Scientist: How does a small protein grip a surface that mixes greasy side chains, acidic loops and exposed strand edges? Our target is a phage tail protein from a Pseudomonadota bacterium, possibly just one domain of it.

Target: MIYRNFYKTISDGTIDLDSDTIKVMLCDGSYVPDISHEFKSHITGEVTGTGYTAGGATLANKSIVLDGNESKFDADDVIWGGSTLTARFAVMYASTGVDATSPLIGVWDFGSDKSTNNSAFELTWSSTGILRFKAAA

Starting minibinder, 68 residues: KQELIYDNLLEGLESIDYDDEEFKEFIKELKKAKSIKARQKIFAKKFDEFEPLFKDVIELPPLKVKLA

Colleague: It has to cover the nonpolar patches while satisfying the polar groups beside them. This binder uses its first and third helices, then an extended tail. All structures and binding changes here are computed, with none confirmed by measurement.

Scientist: Could Q2I give the binder a tighter hold on the target?

Colleague: No, the predicted hold stays similar. Isoleucine loses the glutamine's hydrogen bonds to the backbone of target I15 and L17, keeping only a main-chain bond to D18. Those side-chain bonds seem dispensable, and the starting design remains the running best.

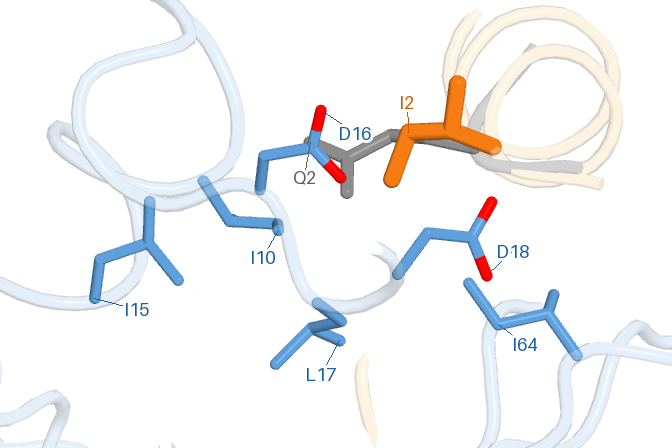
Q2I beside target I15, L17 and D18, with the old side chain gray, the new one orange and target residues blue. Each close-up shows one of several predicted models, with close polar atoms joined by dashes; the text follows the consensus of the predictions, so the two can differ.

Scientist: Does D48W sacrifice binding strength?

Colleague: No, predicted strength is preserved. A salt bridge to target K8 in the third helix's path gives way to tryptophan resting against that lysine, perhaps an even trade. It is not carried forward.

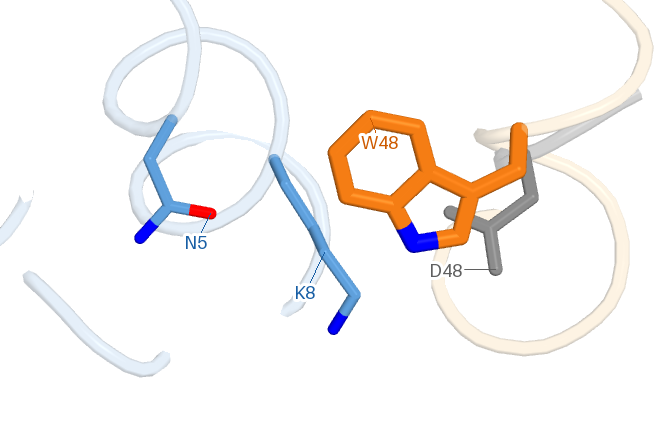
D48W near target N5 and K8.

Scientist: Would K1D+K66R be considered an affinity-maturing change?

Colleague: No, computed affinity stays flat. Position 1 still bonds to target D18, and position 66 to E122, through backbone atoms that a side-chain swap leaves available. Neither mutation is adopted here.

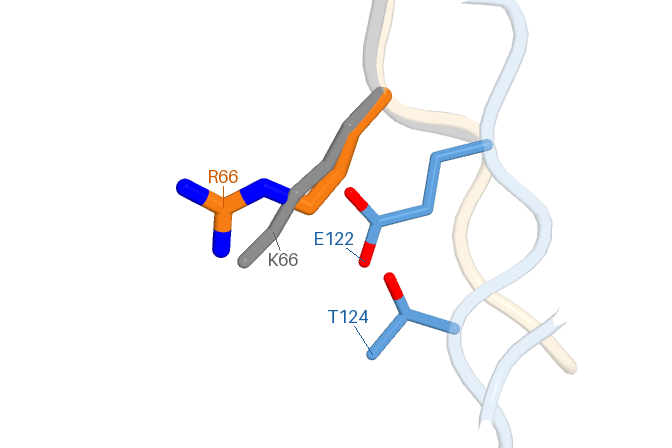
K66R with target E122 and T124.

Scientist: Could K64R+V65D tighten the hold?

Colleague: No, the modelled hold is similar, so the running best stands. Aspartate abandons the valine's contacts with target F110, K114 and F121, and the tail loses a backbone bond to E122. Arginine adds contact with target T124, but whether that compensates is unclear.

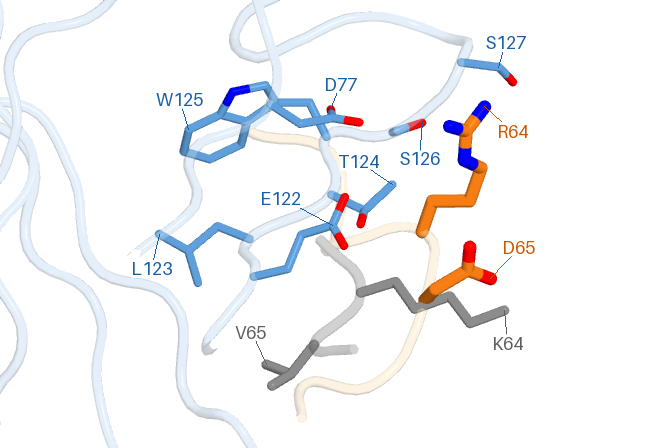
K64R+V65D along target E122 to S127.

Scientist: Does S15P+Q40Y cost binding strength?

Colleague: Yes, predicted strength is sacrificed, and the variant is dropped. Position 15 still touches target A136, and position 40 still meets D12 and G13, so the contacts don't explain it. Proline may strain the first helix, or tyrosine may fit poorly.

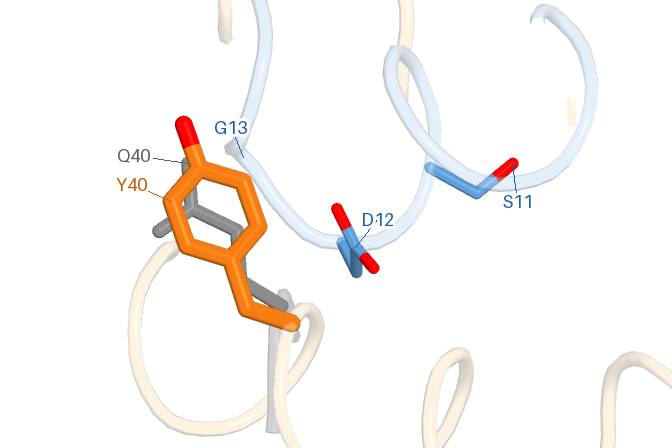
Q40Y beside target S11, D12 and G13.

Scientist: Would N8S+L9M mature affinity?

Colleague: Yes, it is predicted to, and this becomes the running best. Serine gives up the asparagine's bond to the backbone of target F133, but bonds to both backbone and side chain of S71. Methionine settles against target F133, which leucine only grazed. A small polar group beside a flexible nonpolar one may suit this spot, though their contributions cannot be separated.

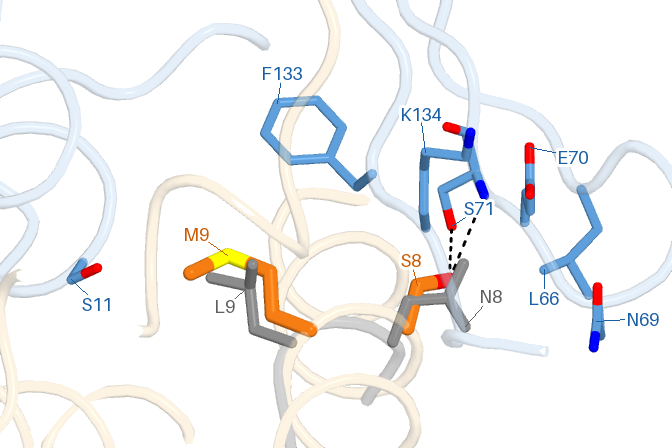
N8S+L9M near target E70, S71 and F133.

Scientist: Could P61Q give that design a firmer grip?

Colleague: No, the predicted grip is about the same. Glutamine keeps the proline's contacts and adds hydrogen bonds to target T128 and the I130 backbone, while binder P62 bonds to target S126. Losing proline's rigidity may offset these gains, and P61 stays.

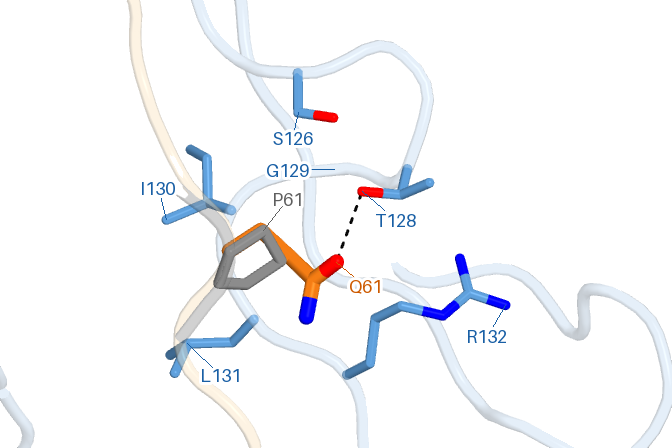
P61Q beside target S126 and T128 to R132.

Scientist: Does V57D+K64Q give up strength?

Colleague: Yes, computed strength falls, so it is set aside. Both positions keep their backbone bonds, to target K134 and T124 respectively. Elsewhere, binder K55 trades packing against target Y7 for a backbone bond, and binder P61 loses target I130. Neither mutation can be singled out.

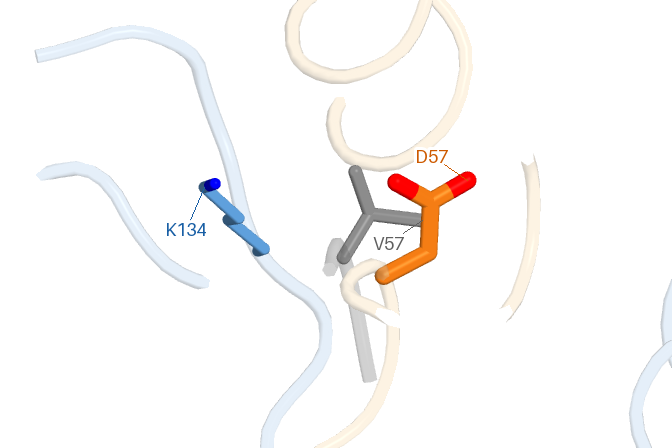
V57D next to target K134.

Scientist: Would K1D+L4Y count as affinity-maturing?

Colleague: Yes, predicted affinity rises, making this the running best. Tyrosine spans target I64, V65 and L66, where leucine reached I64 and L66. Aspartate sits near the like-charged target D18, but its backbone now bonds to I64 instead. The broader ring is a plausible cause, since K1D made no apparent difference alongside K66R, but L4Y is never tested alone.

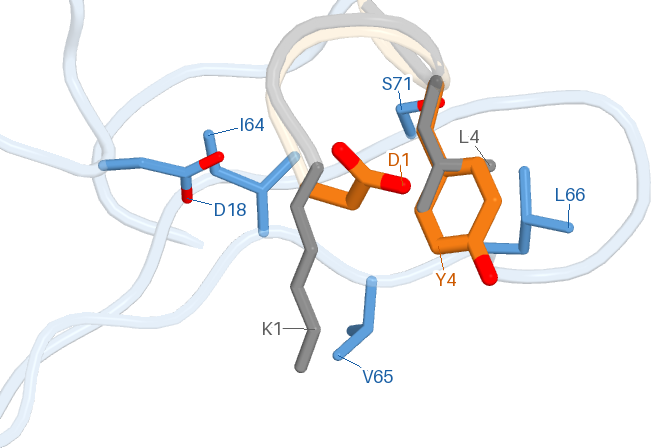
K1D+L4Y with target D18, I64, V65, L66 and S71.

Scientist: Could L63A strengthen the hold?

Colleague: No, the modelled hold stays similar. Alanine still touches target W108 and W125 but no longer reaches F110 or L123. Full occupation of this hydrophobic patch seems unnecessary, though the running best keeps its leucine.

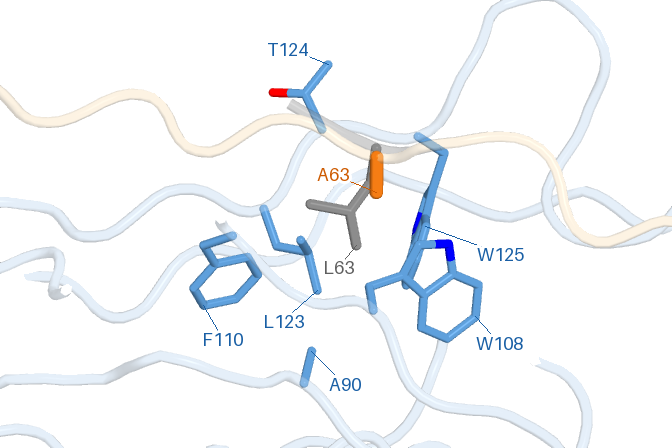
L63A among target W108, F110, L123 and W125.

Scientist: Does Q40E sacrifice strength?

Colleague: Yes, and the predicted loss is large, so Q40 stays. Glutamate meets target D12 and G13 just as glutamine did, but brings a negative charge up to that aspartate. Repulsion is the likely reason. Binder D1 also loses its backbone bond to target I64.

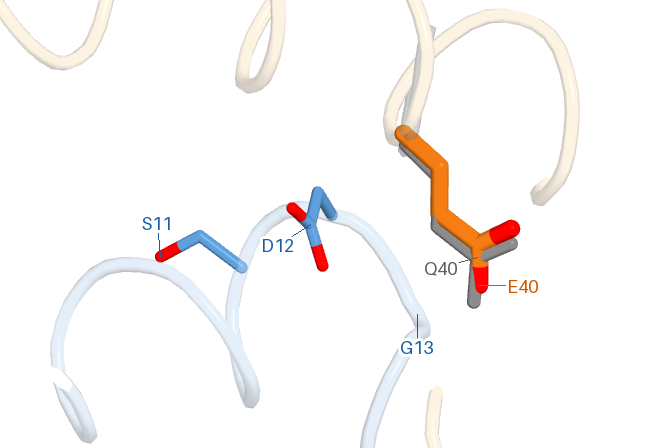
Q40E facing target S11, D12 and G13.

Scientist: Would F54Y+K64T be an affinity-maturing pair?

Colleague: No, it erodes computed affinity and is discarded. Position 54 still meets target Y7, and position 64 keeps its backbone bond to target T124. However, binder D48 loses its salt bridge to target K8, while binder K55 and I58 lose target Y7 and F6 respectively. Either mutation could be responsible.

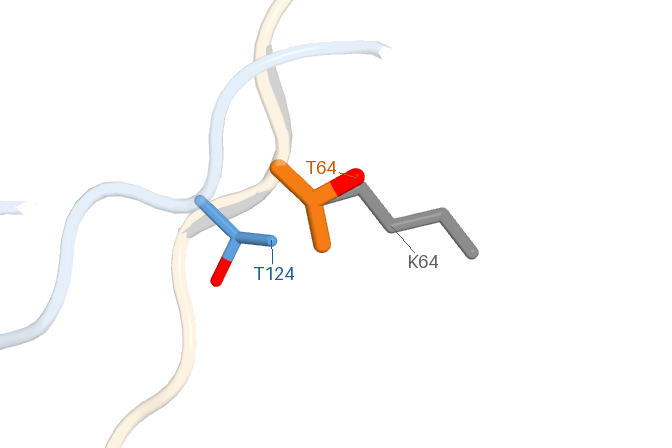
K64T beside target T124.

Scientist: Could F54I make the hold tighter?

Colleague: Yes, a tighter hold is predicted, and it becomes the running best. Phenylalanine lay against target Y7, whereas isoleucine only brushes Y7 and S11. The bridge to target K8 and the contact with F6 vanish here too, so those losses alone probably don't explain the previous variant's decline. The contacts don't account for this gain; perhaps a smaller side chain lets the helix sit better.

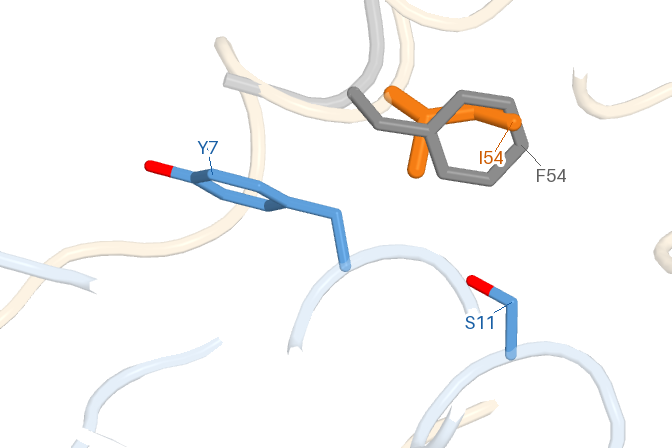
F54I near target Y7 and S11.

Scientist: Does P61Q+A68V weaken binding?

Colleague: No, predicted strength is preserved. Glutamine again adds bonds to target T128 and I130, while position 68 keeps its backbone bond to target A120 but loses the one to S119. Neither mutation is retained.

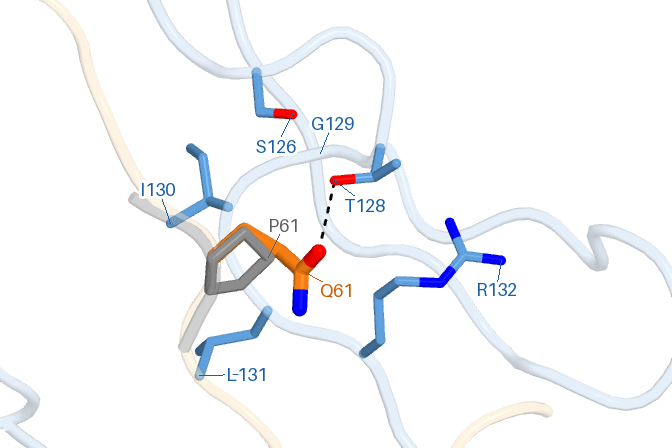
P61Q with target T128, G129 and I130.

Scientist: Would Y18V+P61Q raise affinity?

Colleague: No, modelled affinity stays flat and the running best is unchanged. Binder position 18 has no lasting target contact with either side chain. Glutamine forms the same extra bonds, again without evident benefit.

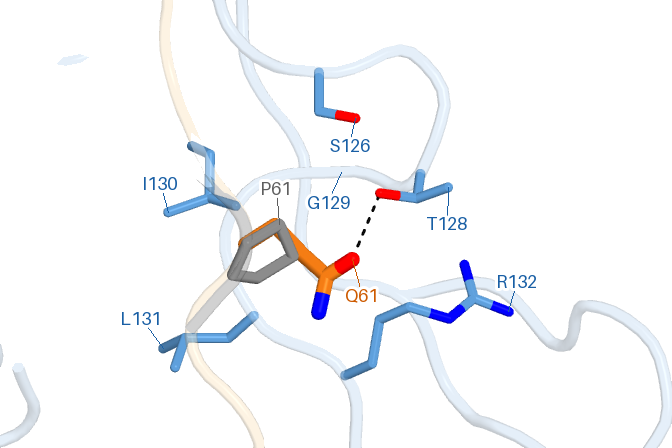
P61Q against the target segment from T128 to R132.

Scientist: Could S15N+L63A improve the hold?

Colleague: No, the predicted hold is much the same. Asparagine skims target A135 and A136, where serine had no stable contact, and alanine again loses target F110. Binder E59 gains a salt bridge to target K134 as binder E11 leaves it. The pair is not kept.

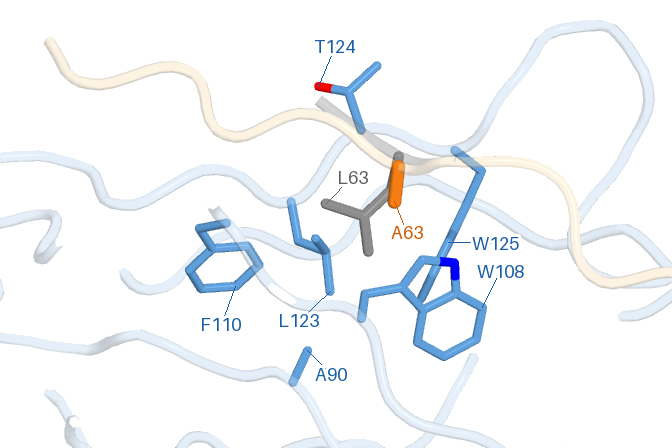
L63A near target W108, F110 and W125.

Scientist: Which design is best overall?

Colleague: The one carrying K1D+L4Y+N8S+L9M+F54I. It is predicted to bind far better than the start, with a confidently modelled interface.

Final sequence: DQEYIYDSMLEGLESIDYDDEEFKEFIKELKKAKSIKARQKIFAKKFDEFEPLIKDVIELPPLKVKLA

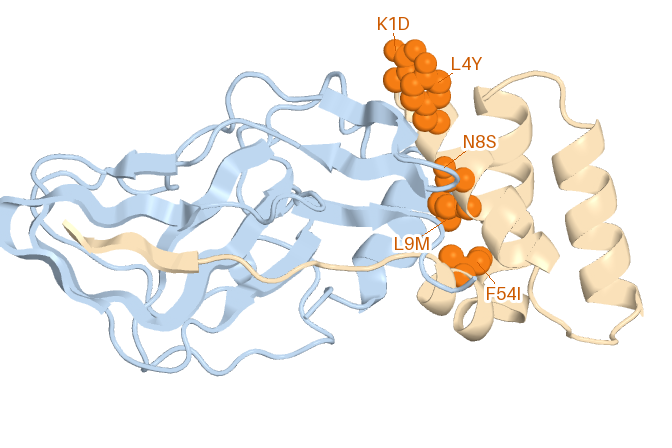
The final complex, with the target pale blue, the binder pale orange and side chains that differ from the start as orange spheres.

Scientist: So what does this target want from a binder?

Colleague: The predictions favor a first helix that covers the nonpolar surface: aromatic Y4 over target I64 to L66, and I5 and M9 against target F133, with small polar S8 bonding to target S71. The gains there come in pairs, so individual credit is uncertain. In the third helix, they favor isoleucine over phenylalanine at 54, and neutral glutamine at 40 beside target D12.

Binder F47 and I58 cover target Y7, and L60 lies against target W108 and L131, though these are never varied. The tail then pairs its backbone with the target strand from A120 to T124. It tolerates a smaller side chain at 63 and gains nothing evident from extra hydrogen bonds at 61.

Above all, the predictions argue against a negative charge at 40. They also disfavor S15P+Q40Y, V57D+K64Q and F54Y+K64T as pairs. The last two both remove the positive charge at 64, so keeping lysine or arginine there is a reasonable precaution.